Scientist: The target is a serine kinase from Eubacteriales, possibly just one domain: MASVTIRLNSIGEVKEFNRIAATVPGDVDLHSGRYCVDAKSIMGIFALNLARELTVDSPTLSEEELHKKFAAFLAD

The starting nanobody, numbered sequentially: QVQLVESGGGSVQAGGSLRLSCAASGSPLSDLFTAWFRQAPGKGREGVAVIDDRPNYADAVKGRFTISQDNAKNTLYLQMNSLKPEDTAMYYCAAGPDDSYITGSNFSELMAYWGQGTQVTVSS

Predicted structure:
């Protein structure tokens, strides 16, 4: 299970993140602290506290692939 | 200045249908992220449906509610079928620009523009 840390700072970034997540094979989970949602569900993403760092998990991509896919949102 | 005006609310018996409309002025809805919210007595506002490239719904309303947008009329709609007493709430049309900075912890705080609301009452 690979993971990366991101931030989503605007509605536009949420929309673009959701679009990219839809291109990833298999499950993509988004975490805000202890809460977890399906990153492929935009209503799910908006249910999270987005005013903090988030974690993206993928069972199908490497950490390098995750970093490349989500490069626009990396938190460092 | 963007203005949103809801209409179509009312009283209906359980199992009935209503169609809400939200007429927008001041900006095309196609330039905004648009959504329907609702607020039941004693509860916070909750997201009901959003539309972007495709509609998305809260679990409680999936299969019963349909969000749509007519850009030529600059109007957002919510078709509500198979209504239940728990759908009783004030329904709000909301919109926000894509570039608004996220500073809050909940979805309603992302919306810059709100209508005055339209009441939906579903009796058993």
């Amino acid at each position: 299970m690979a993971s990366v840390t991101i931030r989503l700072n605007s509605i536009g970034e949420v929309k673009e993140f959701n679009r990219i997540a839809a291109t990833v094979p298999g499950d993509v989970d988004l975490h805000s602290g202890r809460y977890c949602v399906d990153a492929k569900s935009i209503m799910g993403i908006f249910a999270l506290n987005l005013a903090r760092e988030l974690t993206v998990d993928s069972p199908t991509l490497s950490e390098e692939e995750l970093h490349k896919k989500f490069a626009a949102f990396l938190a460092d | 200045q963007v203005q949103l005006v809801e209409s179509g609310g009312g009283s209906v018996q359980a199992g009935g249908s209503l169609r809400l409309s939200c007429a927008a002025s001041g900006s095309p809805l196609s330039d905004l992220f648009t959504a329907w919210f609702r607020q039941a007595p004693g509860k916070g506002r909750e997201g009901v449906a959003v539309i972007d490239d495709r509609p998305n719904y809260a679990d409680a309303v999936k299969g019963r509610f349909t969000i749509s947008q007519d850009n030529a009329k600059n109007t957002l709609y919510l078709q509500m079928n198979s209504l239940k007493p728990e759908d009783t709430a004030m329904y709000y049309c909301a919109a926000g620009p894509d570039d608004s900075y996220i500073t809050g912890s909940n979805f309603s705080e992302l919306m810059a523009y709100w209508g005055q609301g339209t009441q939906v009452t579903v009796s058993s």

Colleague: All structures and binding changes here are computed predictions, not laboratory measurements.

Scientist: Binder S105, in CDR3, rests against target N49. Is predicted binding stronger or weaker with S105→H?

Colleague: Neither; about equal. Histidine keeps the contact and adds a hydrogen bond to N49, which perhaps only replaces bonds to water. The baseline stays.

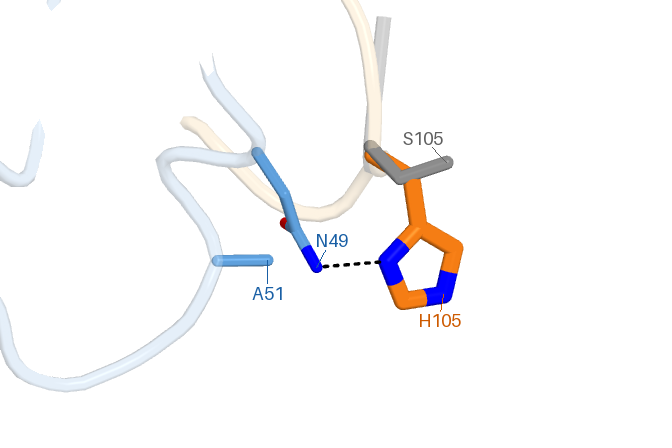
S105→H beside target N49 and A51, with the old side chain gray, the new one orange and target residues blue. Here and below, any dashes link polar atoms that lie close in one sampled model; the discussion ignores those that don't recur across predictions.

Scientist: Binder S100, in CDR3, grazes target N9, S10 and I11. Is S100→T predicted to strengthen or weaken binding?

Colleague: To strengthen it, so T100 joins the baseline. It packs against I11 and forms a backbone hydrogen bond with it, while binder F33 gains contact with target I42. Threonine's extra methyl may help seat the loop.

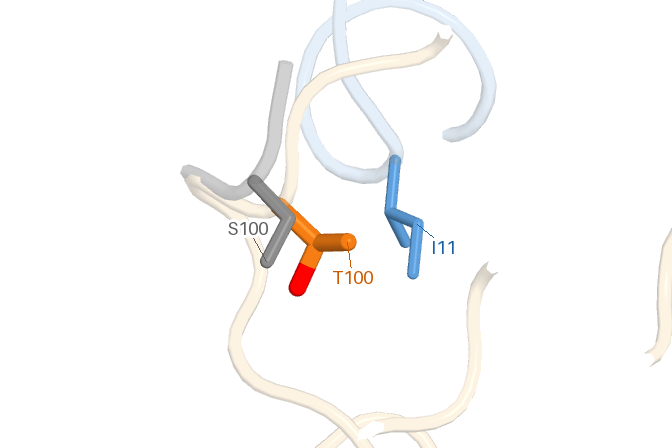
S100→T beside target I11.

Scientist: Binder F107, in CDR3, lies against target F46. How does F107→Y change affinity?

Colleague: Probably lowers it sharply, and no reliable binding pose emerges. The added hydroxyl may be crowded, or buried without a partner, on this nonpolar helix surface.

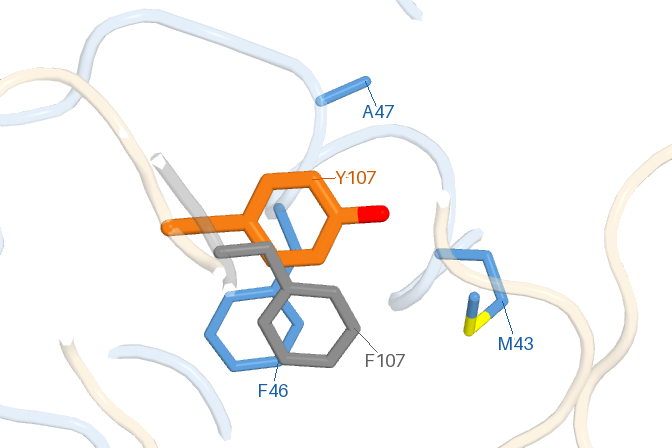
F107→Y near target M43, F46 and A47.

Scientist: Binder N56, in CDR2, touches target I42 and M43, hydrogen-bonding to M43's backbone. Binder D98, in CDR3, has backbone hydrogen bonds with target I11 and G12, packs against G12 and K15, and forms a salt bridge with K15. How does N56→H/D98→P/S105→I alter recognition?

Colleague: Predicted recognition worsens, and the pose is uncertain. Proline cannot form that salt bridge, but the three mutations can't be separated here.

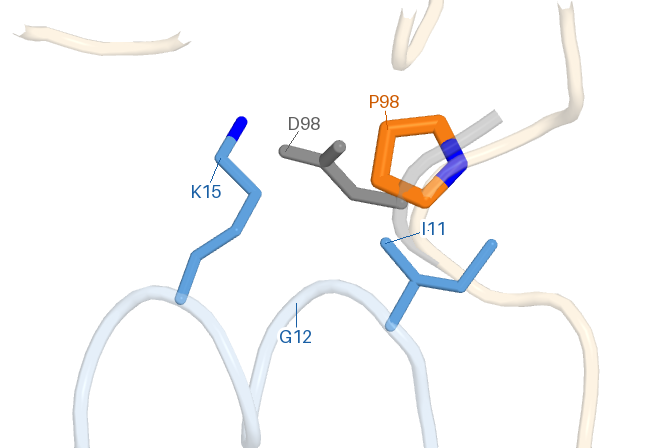
D98→P near target I11, G12 and K15.

Scientist: I'm considering ordering P97→T/D98→P/S105→I. Binder P97 only brushes target I11. Would this bind better or worse than the baseline?

Colleague: Worse, by prediction. T97 still brushes I11, and I105 rests on target N49. P98 keeps the backbone hydrogen bonds but loses the salt bridge and side-chain packing, a plausible cost.

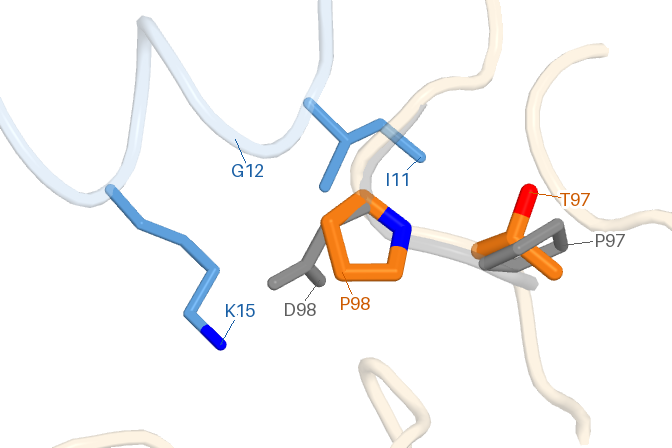
D98→P and P97→T near target I11, G12 and K15.

Scientist: Binder I102, in CDR3, nestles against target loop residues N9, S10 and L50, with a backbone hydrogen bond to N9. Which way does binding move with T100→L/I102→H/F107→N, which also changes the contacts with target I11 and F46?

Colleague: Steeply downward in the prediction, with no dependable pose. Putting polar side chains at 102 and 107 probably sacrifices hydrophobic packing, though leucine at 100 could contribute.

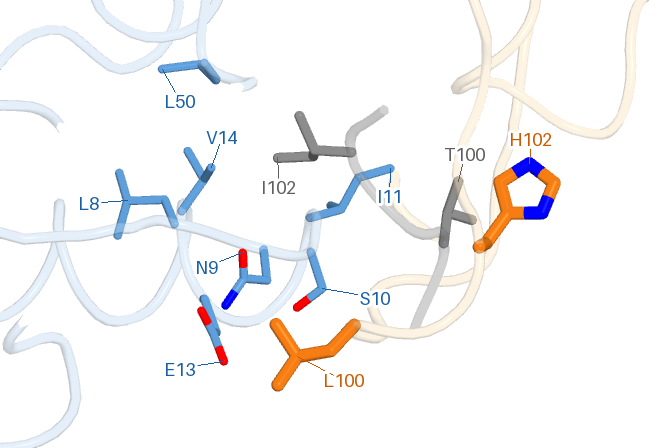
I102→H and T100→L laid onto the baseline pose, near target L8 to I11, E13, V14 and L50.

Scientist: Binder D52, in CDR2, also forms a salt bridge with target K15. Stronger or weaker for D52→E/N56→W/I102→Y?

Colleague: Much weaker, as modelled, and the binder can't be placed with confidence. Glutamate preserves the charge, but all three side chains grow, so crowding is plausible.

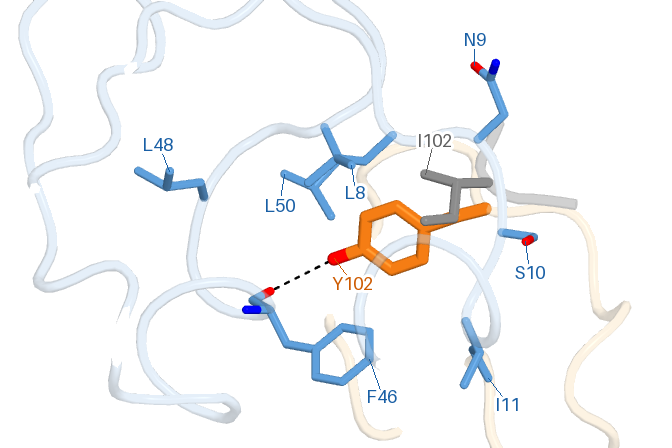
I102→Y near target L8 to I11, F46, L48 and L50.

Scientist: Binder V50, in CDR2, contacts target M43. Is V50→R/D98→N/F107→L predicted to strengthen or weaken binding?

Colleague: To weaken it greatly, leaving the pose unresolved. The mutant puts a charge by nonpolar M43, neutralises a partner of target K15 and removes the ring against target F46. Any of these might matter.

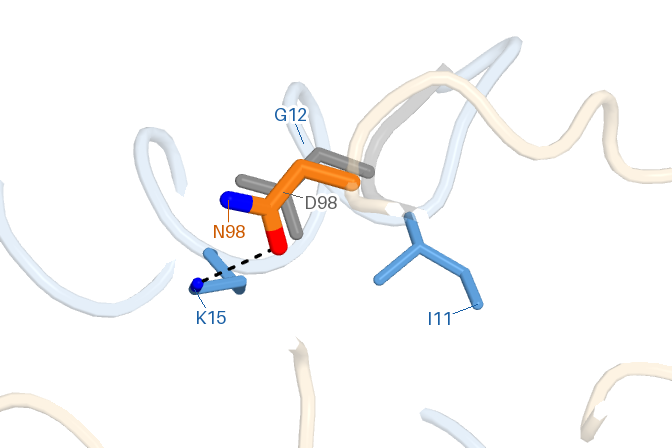
D98→N near target I11, G12 and K15.

Scientist: Binder F33, in CDR1, spans target I11, K15, I42 and F46. Binder Y57 and Y101 skim target M43 and N9, respectively. How does F33→E/Y57→F/Y101→I change affinity?

Colleague: Probably lowers it drastically; no convincing pose appears. Burying glutamate in that largely hydrophobic patch is the likeliest problem, though it isn't tested alone.

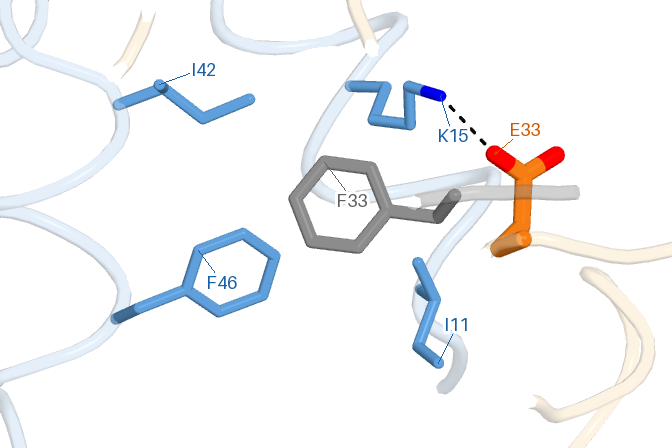
F33→E near target I11, K15, I42 and F46.

Scientist: D52→Y/D98→W/I102→Q replaces both aspartates paired with target K15 and the isoleucine against target L50. How does recognition change?

Colleague: It is predicted to worsen severely, with no settled pose. Bulky rings near K15, lost charge pairing and a polar group by L50 could all contribute.

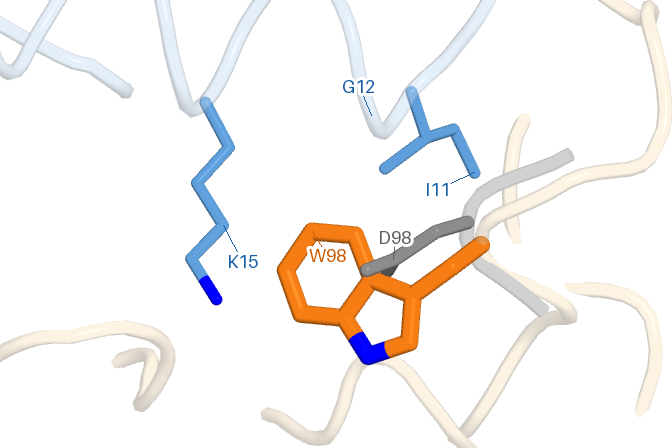
D98→W near target I11, G12 and K15.

Scientist: Suppose I order just D98→P/S105→I, changing the residues against target K15 and N49. Better or worse?

Colleague: Worse; predicted binding drops and the pose is unclear. So this pair hurts even without a mutation at binder position 56 or 97.

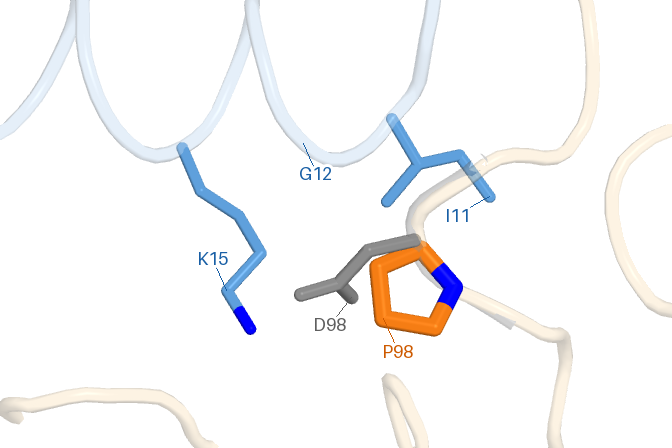
D98→P, from the double mutant, near target I11, G12 and K15.

Scientist: And the direction for D98→P alone, replacing that partner of target K15?

Colleague: Downward, in the prediction. The backbone bonds to target I11 and G12 survive, presumably through proline's carbonyl, but the salt bridge and packing go. Those contacts seem useful in this baseline, and proline could account for the earlier losses in mutants containing it.

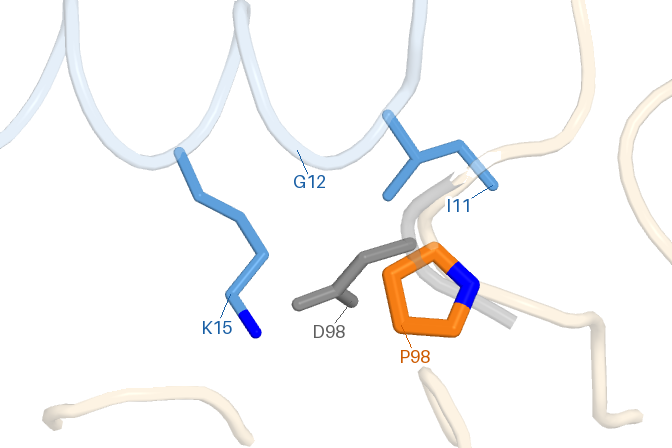
D98→P alone near target I11, G12 and K15.

Scientist: Binder L110, in CDR3, shares target I11 and F46 with binder F33. Stronger or weaker for F33→Y/L110→V?

Colleague: Far weaker, as computed, without a trustworthy pose. Both changes look conservative, but an extra hydroxyl and a shorter side chain may each spoil a close hydrophobic fit.

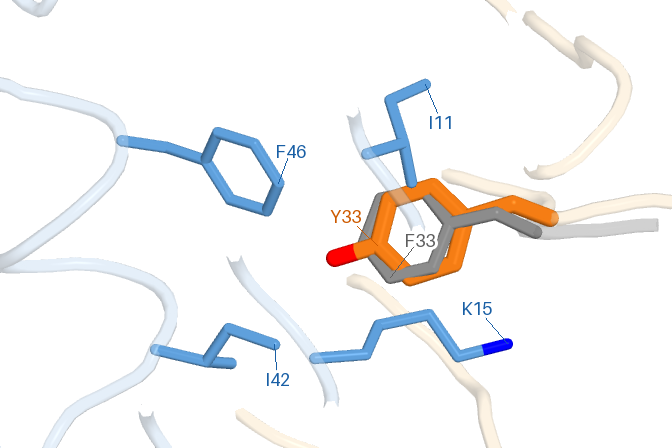
F33→Y near target I11, K15, I42 and F46.

Scientist: Binder R54, in CDR2, makes glancing contact with target A22 and K40. Is F33→I/D52→E/R54→W predicted to strengthen or weaken binding?

Colleague: To weaken it substantially, again without a clear pose. Isoleucine may not cover the target surface that F33's ring does, though the other mutations cloud that reading.

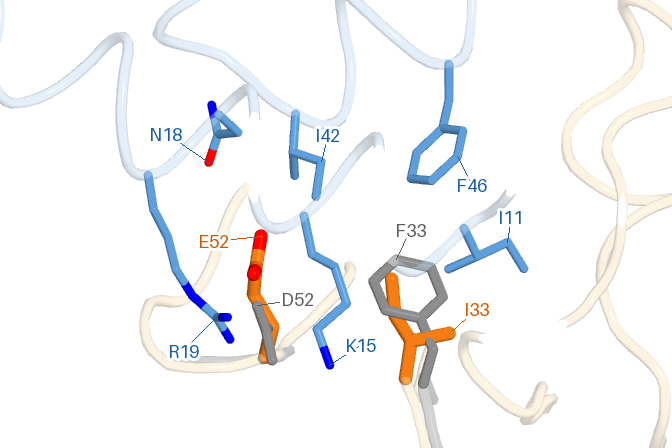
F33→I and D52→E near target I11, K15, N18, R19, I42 and F46.

Scientist: Binder G96 and N106, in CDR3, have no lasting target contact, while S105 touches target N49. How does G96→V/S105→I/N106→R change affinity?

Colleague: Probably raises it, and all three enter the baseline. V96 now packs against target I11, while binder T100 stops doing so. I105 stays on N49, and R106 makes no stable contact. Valine may fill space by I11 or stiffen the loop, but its share isn't isolated.

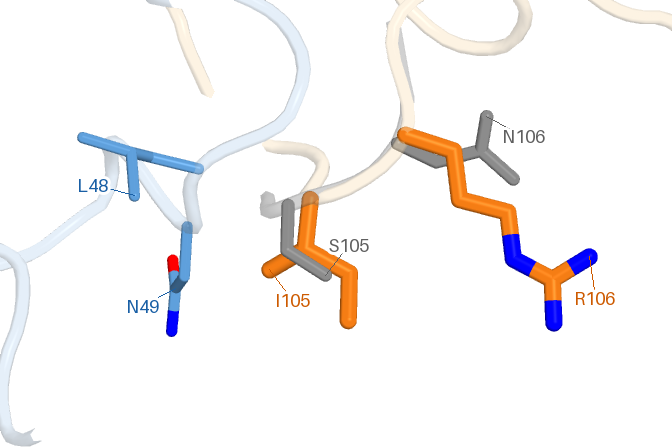
S105→I and N106→R near target L48 and N49.

Scientist: Binder Y101 now leans on target N9, while Y57 and P97 just brush target M43 and I11, respectively. How does Y57→F/P97→I/Y101→F alter recognition?

Colleague: Predicted recognition worsens. Both phenylalanines keep the tyrosines' contacts, but I97 loses touch with I11, and binder F33 with target I42. Removing proline might loosen CDR3, though these small contact changes don't settle the cause.

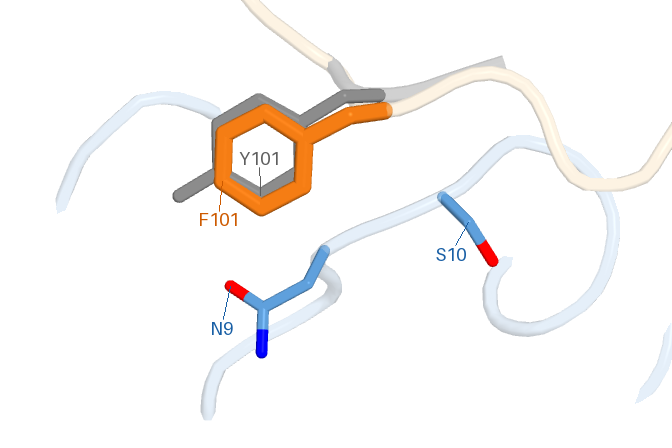
Y101→F beside target N9 and S10.

Scientist: Binder L32, in CDR1, has no regular target contact. N56 now packs against target S41, I42 and M43, hydrogen-bonding to S41 and M43's backbone. Would an order of L32→Y/N56→H/Y101→R bind better or worse?

Colleague: Better, by prediction, making it the new baseline. Y32 has no persistent contact, H56 keeps only I42, and R101 grazes target N9 and S10. Binder F33 loses I42, D52 loses its salt bridge to target K15, and R54 loses a hydrogen bond to target K40's backbone. The contacts don't explain this gain.

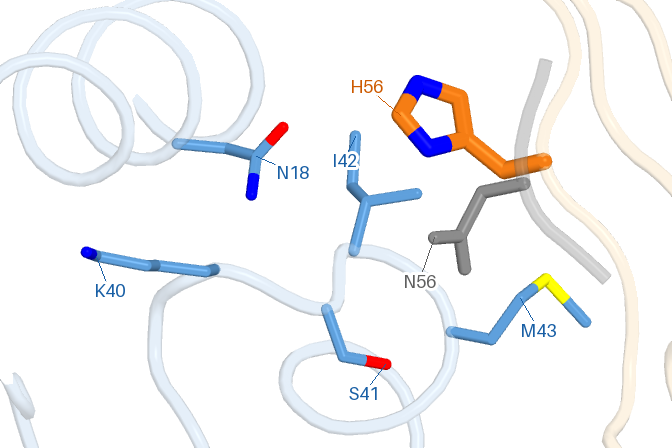
N56→H near target N18 and K40 to M43.

Scientist: Binder P55, in CDR2, makes no consistent target contact, and D98 still pairs with target K15. Which way does binding move with P55→G/D98→P?

Colleague: Upward, as predicted, and both are kept. G55 stays off the target. P98 retains the backbone bonds to target I11 and G12 but gives up K15. Binder T100 loses its backbone bond to I11, and F107 a contact with target M43. Since D98→P hurt earlier, its effect may depend on G55 or the intervening mutations, or G55 may outweigh its cost.

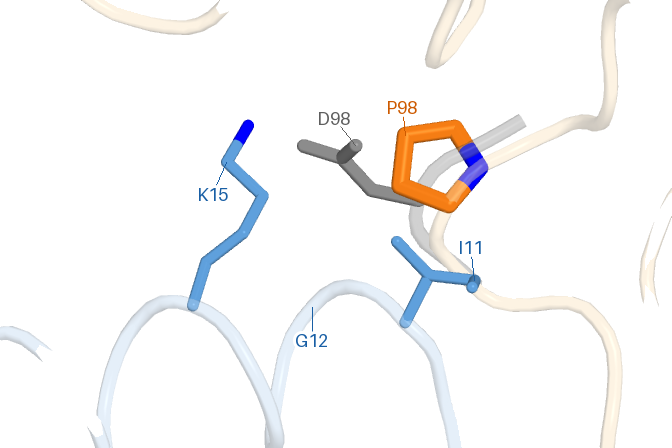
D98→P, from the mutant with P55→G, near target I11, G12 and K15.

Scientist: Which design is best overall?

Colleague: That last one, L32→Y/P55→G/N56→H/G96→V/D98→P/S100→T/Y101→R/S105→I/N106→R. It has a confidently modelled interface and is predicted to bind far better than the start: QVQLVESGGGSVQAGGSLRLSCAASGSPLSDYFTAWFRQAPGKGREGVAVIDDRGHYADAVKGRFTISQDNAKNTLYLQMNSLKPEDTAMYYCAAVPPDTRITGIRFSELMAYWGQGTQVTVSS

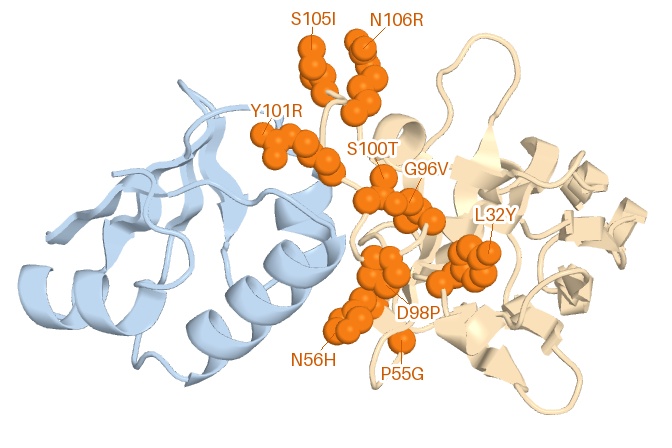
The final complex, with the target pale blue, the binder pale orange and the changed side chains as orange spheres.

Scientist: So what does this target want from a binder?

Colleague: The predictions favor hydrophobic cover for its helical patch: binder F33 against target I11, K15 and F46, L110 against I11 and F46, F107 against F46, and V50 against M43, with H56 beside I42. On the target's loops, they favor nonpolar I102 against N9, S10 and L50, while position 105, by N49, accepts serine, histidine or isoleucine.

Backbone hydrogen bonds persist from binder 98 to target I11 and G12, and from binder 102 to target N9. Salt bridges to K15 appear useful early, but the final design does without them.

The predictions argue against adding polarity to the hydrophobic contacts or changing their size. Every mutant touching binder 33, 50, 102, 107 or 110 fares far worse, although only F107→Y is tested alone.